# Designing a minibinder against a Paenibacillus ABC transporter ATP-binding protein

The target was an ABC transporter ATP-binding protein from Paenibacillus, possibly a single domain of it.

Target sequence: MGALLTCSNLGKRYGSTEAVRNLELHLEENTIYGLLGPNGAGKTTLLNMMTGGAFPDYGSIQISGATLKRGETPRGICYVREKNLFFGGAKVIEVLRLASAFHENWNWYYAQSLLKTFKLNPDQKIRQLSRGMESLVGNIIGLASRAPITVF

Starting binder sequence: MKRLIILPLDASPEEIKELKKYENVEPIKLSEDNSGFHLFKIKPSKKPLPGIGEIFPAKIEAFYKQ

Predicted complex (target, then binder):
């Protein structure tokens, strides 16, 4: 059983603060991981390095066996933000349709199944959703993307 | 399946200590130099976890059903 994410001796410094230091990390398939800590901890720095927002000062990151290179857009990660970038006038189905264009492995059967499971009305506008229901739209995007690594 | 999920969550030291009491939460040791955040493996469960929100069980269930 191979690791989908491997961090080897990973480090990143911002001025006098070493946000991530000598991190060894091996995350395996078919697993949910919680990454917990106070805001401003190394969580954000690690996530930025995984998604191409920052590059490590030392060490390496492998995603699905491929080492992340400077200037390269990481493949195999879907980062679902708590707040969707789409404005509240968009319908749920329109948000999903746009998201599908960014993910080559998108599965519409799975997306439609999740809409039913979560009891989401695809014709409802984002602004009409509760905060919890809006979060479920993000969950559908992450799951239906079929990316090897999904960050929620 | 060849997928994993990462749930980044803000949590106080007290909330993290409370999470360690749950049978479906397995802490993963990190190097001591990275004590600013914690990593947990989260197993299937119908019970909500404190400080993570009421939607969490549905998200876990949907993932493990795939």
């Amino acid at each position: 059983m191979g690791a989908l994410l491997t961090c080897s001796n990973l480090g990143k410094r911002y001025g006098s603060t070493e946000a991530v230091r000598n991190l060894e990390l091996h995350l395996e398939e078919n697993t949910i991981y919680g990454l917990l800590g106070p805001n401003g901890a190394g969580k954000t720095t690690l996530l930025n390095m995984m998604t191409g927002g920052a590059f490590p000062d030392y060490g390496s990151i492998q995603i699905s066996g491929a080492t992340l290179k400077r200037g390269e857009t990481p493949r195999g990660i879907c980062y679902v933000r708590e707040k969707n970038l789409f404005f509240g006038g968009a319908k749920v189905i329109e948000v999903l349709r746009l998201a599908s264009a960014f993910h080559e492995n998108w599965n519409w059967y799975y997306a439609q199944s999740l809409l039913k499971t979560f009891k989401l009305n695809p014709d409802q506008k984002i602004r009409q959703l509760s905060r919890g229901m809006e979060s479920l739209v993000g969950n559908i995007i992450g799951l239906a993307s079929r990316a090897p690594i999904t960050v929620f | 399946m060849k997928r994993l999920i990462i749930l980044p969550l803000d949590a106080s030291p007290e909330e993290i200590k409370e999470l360690k009491k749950y049978e479906n939460v397995e802490p993963i040791k990190l190097s001591e130099d990275n004590s600013g955040f914690h990593l947990f493996k989260i197993k299937p469960s119908k019970k909500p976890l404190p400080g993570i929100g009421e939607i969490f069980p549905a998200k876990i269930e949907a993932f493990y059903k795939q």

All structures and binding effects below were predicted by computation, and none was measured.

## The first strand and its neighbors

The first step gave the binder glutamate in place of Pro8 and Gln66, methionine in place of Phe37 and alanine in place of Leu39. Estimated affinity stayed close to that of the starting design, which was retained. Glu8 formed a backbone hydrogen bond with target Phe152, and Glu66 a salt bridge with target Arg146. These gains may have offset Met37 losing target Leu46 and Ala39 losing target Tyr33.

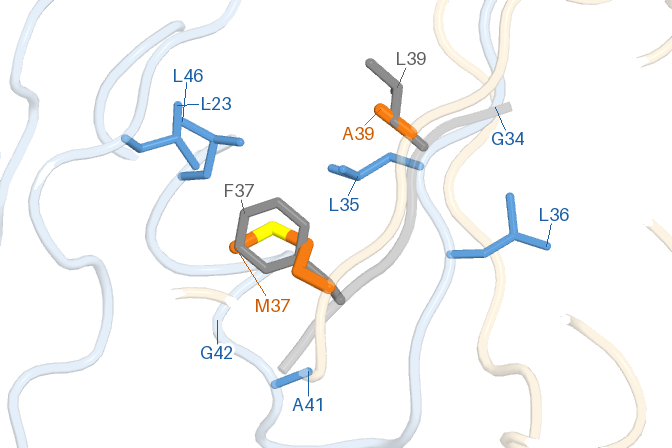
Methionine in place of Phe37 and alanine in place of Leu39 near target Leu23, Leu35 and Leu46, with old side chains gray, new ones orange and target residues blue. Dashes in these pictures mark polar contacts in a single prediction; a bond that most other predictions lack is treated as absent in the text.

The sequence containing proline in place of Met1 and Ile55, valine in place of Leu9 and glutamine in place of Asn34 was predicted to bind more tightly and became the best design so far. Val9 kept its backbone bonds to target Leu35 and Gly37 and added packing against target Leu36. Valine suits strands, making it a plausible contributor. Gln34 preserved the old contacts, and neither proline touched the target steadily.

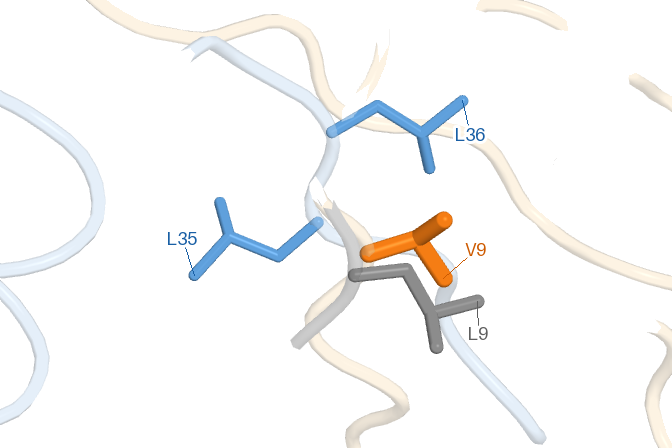
Valine in place of Leu9, beside target Leu35 and Leu36.

Next came aspartate in place of Pro8, valine in place of Ala11 and isoleucine in place of Phe40. The modelled hold tightened, and all three were carried forward. Unlike proline, aspartate has a backbone NH to donate, and Asp8 bonded to the backbone of target Phe152. It also hydrogen-bonded to target Tyr79 and took over the salt bridge to target Lys43 from binder Asp10. Ile40 added packing on target Gly34, while Val11 lost a backbone bond.

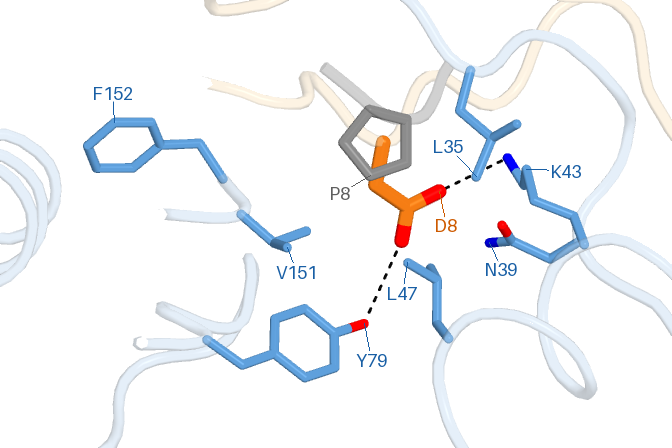
Aspartate in place of Pro8, among target Lys43, Tyr79 and Phe152.

The binder bearing alanine in place of Leu39 and Gln66 and valine in place of Ile42 was expected to stick less well than the best design so far, and was dropped. In the third strand, Ala39 again lost target Tyr33, while the other two positions kept their partners. Alanine at position 39 had been tolerated in the first step, perhaps because new polar bonds compensated there.

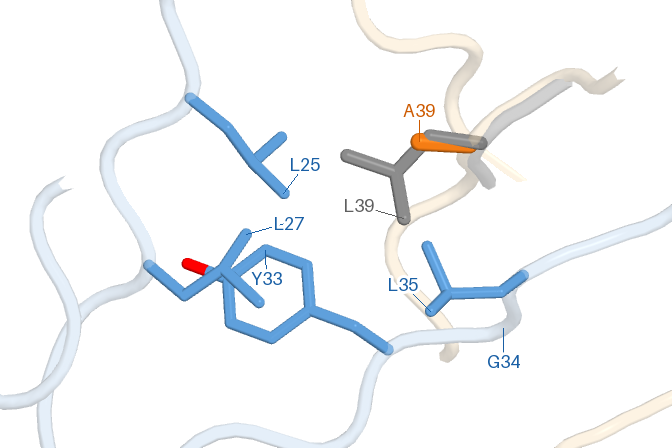
Alanine in place of Leu39, near target Tyr33 and Leu35.

Relative to the best design so far, threonine in place of Ile6, glutamate in place of Val11 and Ile52, and valine in place of Glu32 made a far poorer predicted binder, which was discarded. Thr6 kept its backbone bonds but lost target Leu27, Leu35 and Val151, a greasy patch probably ill suited to a smaller, polar side chain. Glu11 also gave up packing on target Leu36.

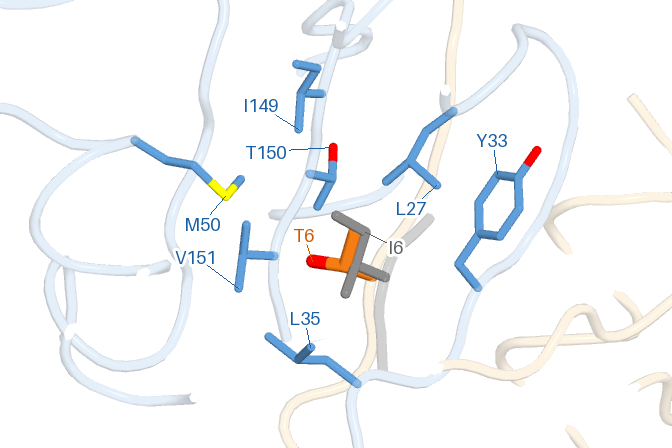
Threonine in place of Ile6, facing target Leu27, Leu35 and Val151.

## The third strand and the flanking loops

With methionine in place of Lys2, glutamine in place of Ile16 and glycine in place of Lys41, estimated affinity fell far below that of the best design so far, and the variant was rejected. Met2 gained packing on target Glu29 and Asn30, and Gln16 still touched target Leu36. Gly41, however, lost its packing on target Thr31 and Tyr33, and its flexibility may have loosened the third strand.

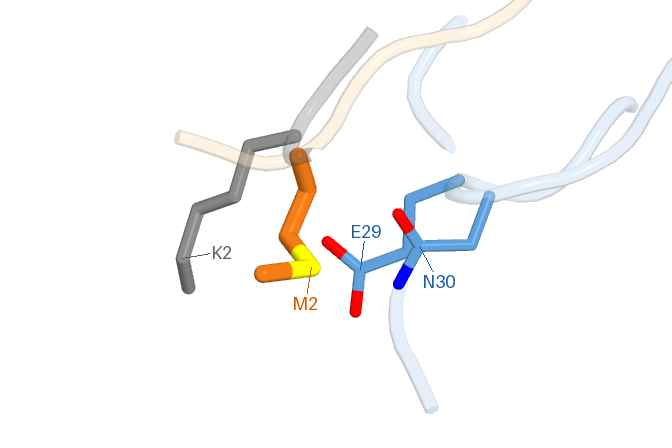
Methionine in place of Lys2, beside target Glu29 and Asn30.

The sequence containing serine in place of Val9, methionine in place of Phe37 and histidine in place of Phe63 bound more loosely in the prediction and was set aside. Ser9 lost target Leu36, and His63 left target Asn30, Thr31 and Ile32 for Tyr110. These losses seemed likelier causes than Met37, which kept most of its contacts and had appeared earlier in a neutral variant.

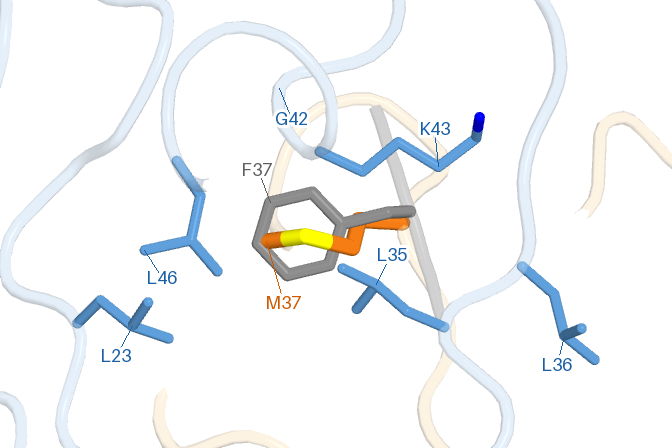
Methionine in place of Phe37, near target Leu35, Lys43 and Leu46.

The following step put tryptophan in place of Leu4 and valine in place of His38. The computed hold loosened, and neither was kept. Trp4 added contacts with target Leu5, Glu28 and Glu29, and Val38 kept its backbone bond, so these contacts did not explain the result. Binder Ile6 did lose target Leu35, possibly because the bulky ring shifted the strand.

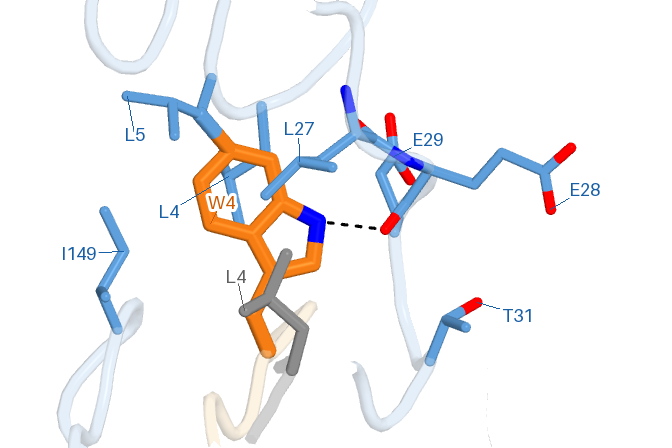
Tryptophan in place of Leu4, among target Leu5, Leu27, Glu28 and Ile149.

The binder bearing glutamine in place of Ile28, aspartate in place of Glu32, tyrosine in place of Ile40 and isoleucine in place of Phe63 was predicted to stick far worse than the best design so far, and was abandoned. Gln28 made no steady contact, Asp32 lost target Asn22, Tyr40 lost packing on target Gly34, and Ile63 lost target Asn30 and Thr31. Loop bonds to target Arg21 also disappeared, so blame could not be assigned to one mutation.

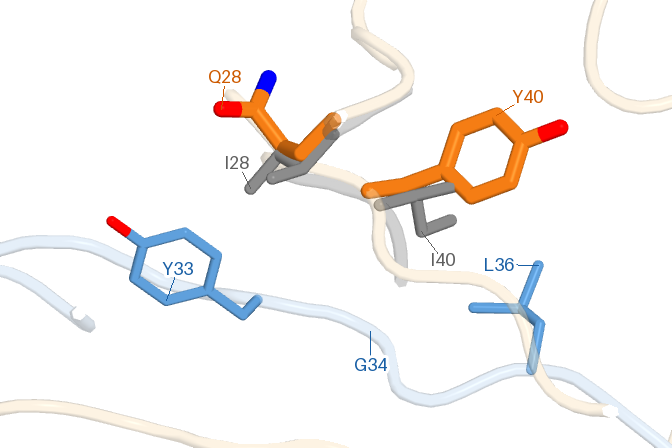
Tyrosine in place of Ile40 and glutamine in place of Ile28, with target Tyr33, Gly34 and Leu36.

Against the best design so far, glutamate in place of Asp10, arginine in place of Gln34 and lysine in place of Ile42 gave a much poorer modelled binder, which went no further. Arg34 exchanged target Arg21 and Leu23 for Ala19, perhaps repelled by the like charge of Arg21. Lys42 kept its backbone bond to target Ile32 but lost the hydrophobic packing there, as did binder Phe63.

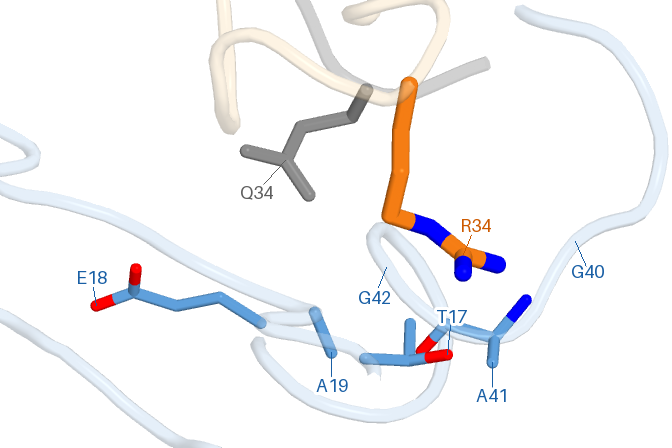
Arginine in place of Gln34 near target Ala19, with the old binder laid onto the new pose.

## The second helix and the strands beside it

The variant with leucine in place of Val11 and Lys59 had a higher estimated affinity and became the best design so far. Leu11 kept target Leu36 and restored the backbone bond to target Gly37. In the second helix, Leu59 retained target Asn139 and Phe152 and added Leu143. Leucine probably suited this largely nonpolar surface better than lysine, though the two mutations were not tested separately.

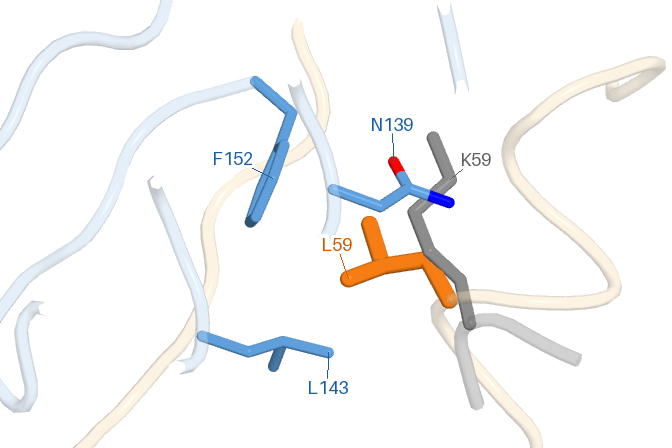
Leucine in place of Lys59, against target Asn139, Leu143 and Phe152.

The sequence containing phenylalanine in place of Arg3, glutamine in place of Asp10 and asparagine in place of Phe63 was computed to bind more loosely and was rejected. Arg3 had hydrogen-bonded to target Thr150 and the backbone of target Gly142, Leu143 and Ala147, which a phenyl ring cannot do. Asn63 kept only target Leu143. A new bond from Gln10 to target Asn39 apparently did not compensate.

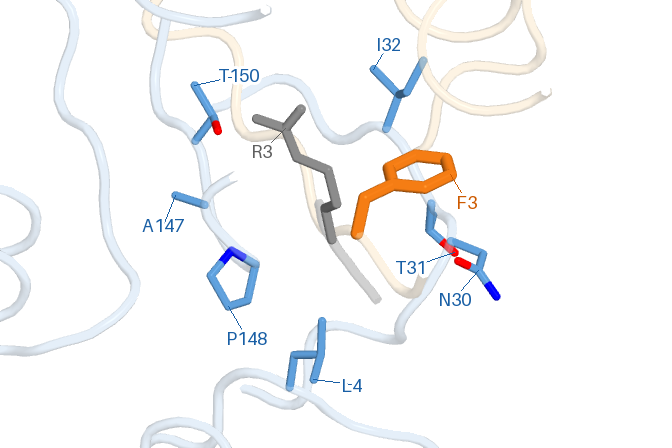
Phenylalanine in place of Arg3, with target Asn30, Thr31, Ala147 and Thr150.

Then came asparagine in place of Ile5 and arginine in place of Ala58. The predicted hold weakened, and both were dropped. Arg58 still touched target Phe118, but Asn5 lost target Thr150 and set a polar amide against target Ile32 and Phe152, probably a poor match. Nearby, binder Arg3 lost its bonds to target Gly142 and Leu143.

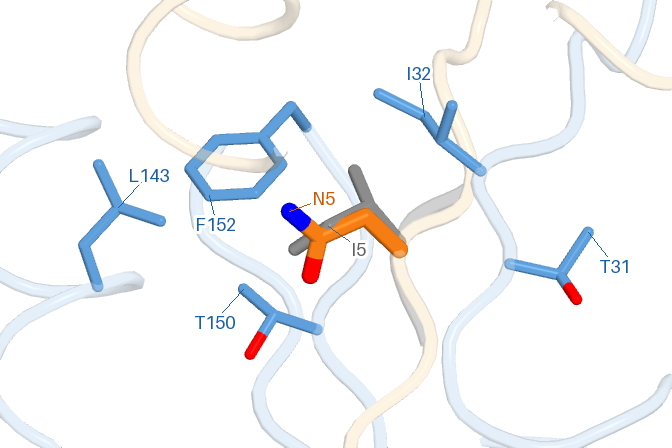
Asparagine in place of Ile5, near target Ile32, Thr150 and Phe152.

The binder bearing valine in place of Leu7 and serine in place of Ala58 was expected to stick worse than the best design so far, and was not kept. Val7 retained its backbone bonds but seemed too short to reach target Ile32 and Phe152, and Ser58 only grazed target Phe118.

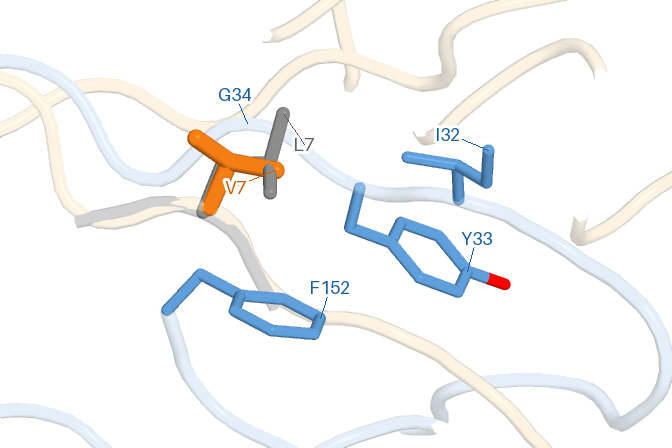
Valine in place of Leu7, near target Ile32 and Phe152.

Lysine in place of Leu30, serine in place of Ala62 and phenylalanine in place of Tyr64 made a poorer predicted binder than the best design so far, which stood. Lys30 largely withdrew from target Leu23. Phe64 still packed on target Ile32 but, lacking a hydroxyl, lost the hydrogen bond to its backbone. Position 62 made little contact before or after.

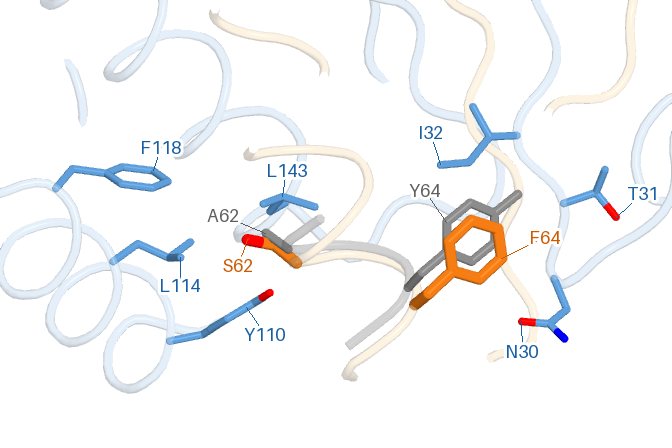
Serine in place of Ala62 and phenylalanine in place of Tyr64, with target Ile32, Tyr110 and Leu143.

With isoleucine in place of Leu39 and lysine in place of Ala58, estimated affinity was close to that of the best design so far, which was retained. Ile39 traded target Tyr33 for Leu25 while keeping Leu35, and Lys58 touched target Leu136 as well as Phe118. Tolerance of a long, charged residue here suggested that Asn5, more than Arg58, had driven that earlier pair's decline.

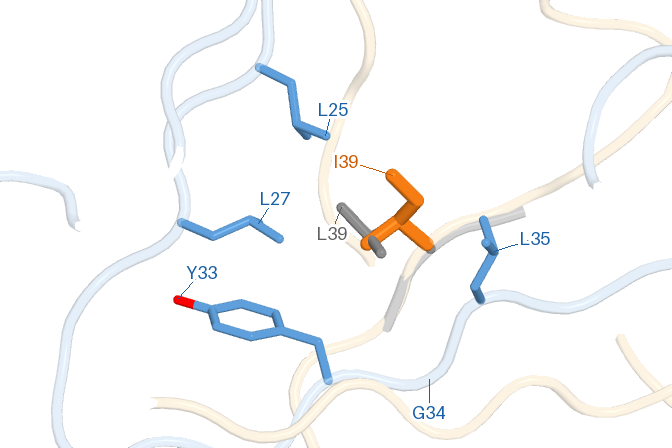
Isoleucine in place of Leu39, among target Leu25, Tyr33 and Leu35.

The sequence containing isoleucine in place of Leu11 and valine in place of Leu30 and Phe63 bound more loosely in the model and was discarded. Ile11 preserved its contacts, but Val30 scarcely reached target Leu23, and Val63 lost target Asn30 and Thr31. Both valines were probably too small.

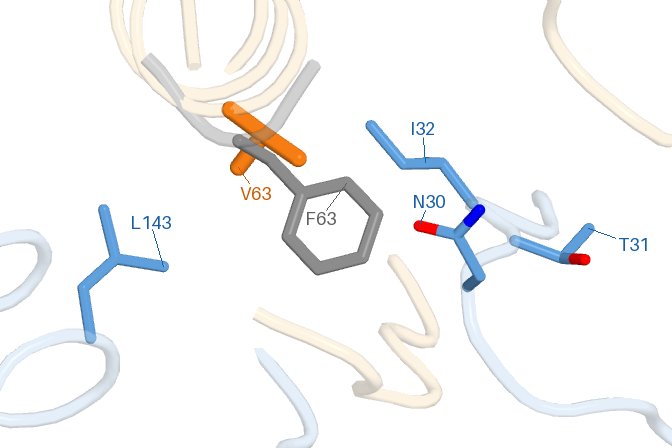
Valine in place of Phe63, near target Asn30, Thr31, Ile32 and Leu143.

## The interface as a whole

The best design overall carried Pro1, Asp8, Val9, Leu11, Gln34, Ile40, Pro55 and Leu59. It was predicted to bind far better than the starting design, with a confidently modelled interface.

Final binder sequence: PKRLIILDVDLSPEEIKELKKYENVEPIKLSEDQSGFHLIKIKPSKKPLPGIGEPFPALIEAFYKQ

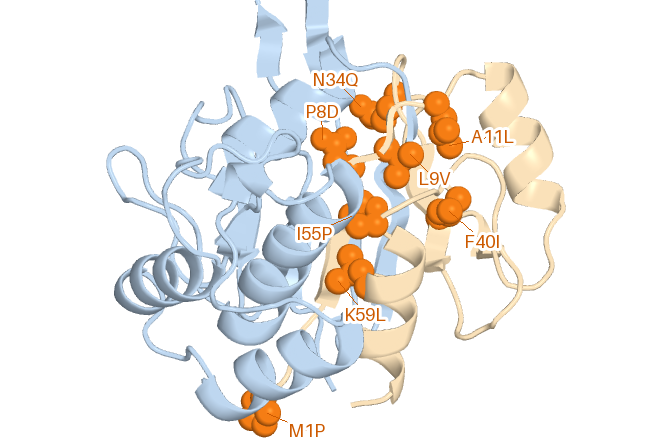
The final complex, with the target pale blue, the binder pale orange and side chains that differ from the start as orange spheres.

The predictions favored a binder whose first strand paired with target residues 31–37 on one side and 148–152 on the other, with its third strand also bonding to target residues 32–36. Since mutations always came in groups, individual side-chain preferences remained inferences.

On the binder, the models favored hydrophobic residues at positions 4–7, particularly Ile5 and Leu7 against target Ile32 and Phe152, and Ile6 against target Leu27, Leu35 and Val151. They also favored aliphatic residues at 9, 11 and 40 around target Leu36, and leucine or isoleucine at 39. Leu30, Ile42, Leu59 and Phe63 supplied further packing, and every variant replacing Phe63 was predicted to bind less well. The favored polar groups had specific partners: Arg3 and Tyr64 bonded to target backbone, and Asp8 paired with target Lys43.

The predictions argued against shrinking these hydrophobic side chains or making them polar, and cast doubt on tryptophan at binder position 4, arginine at 34 and glycine at 41.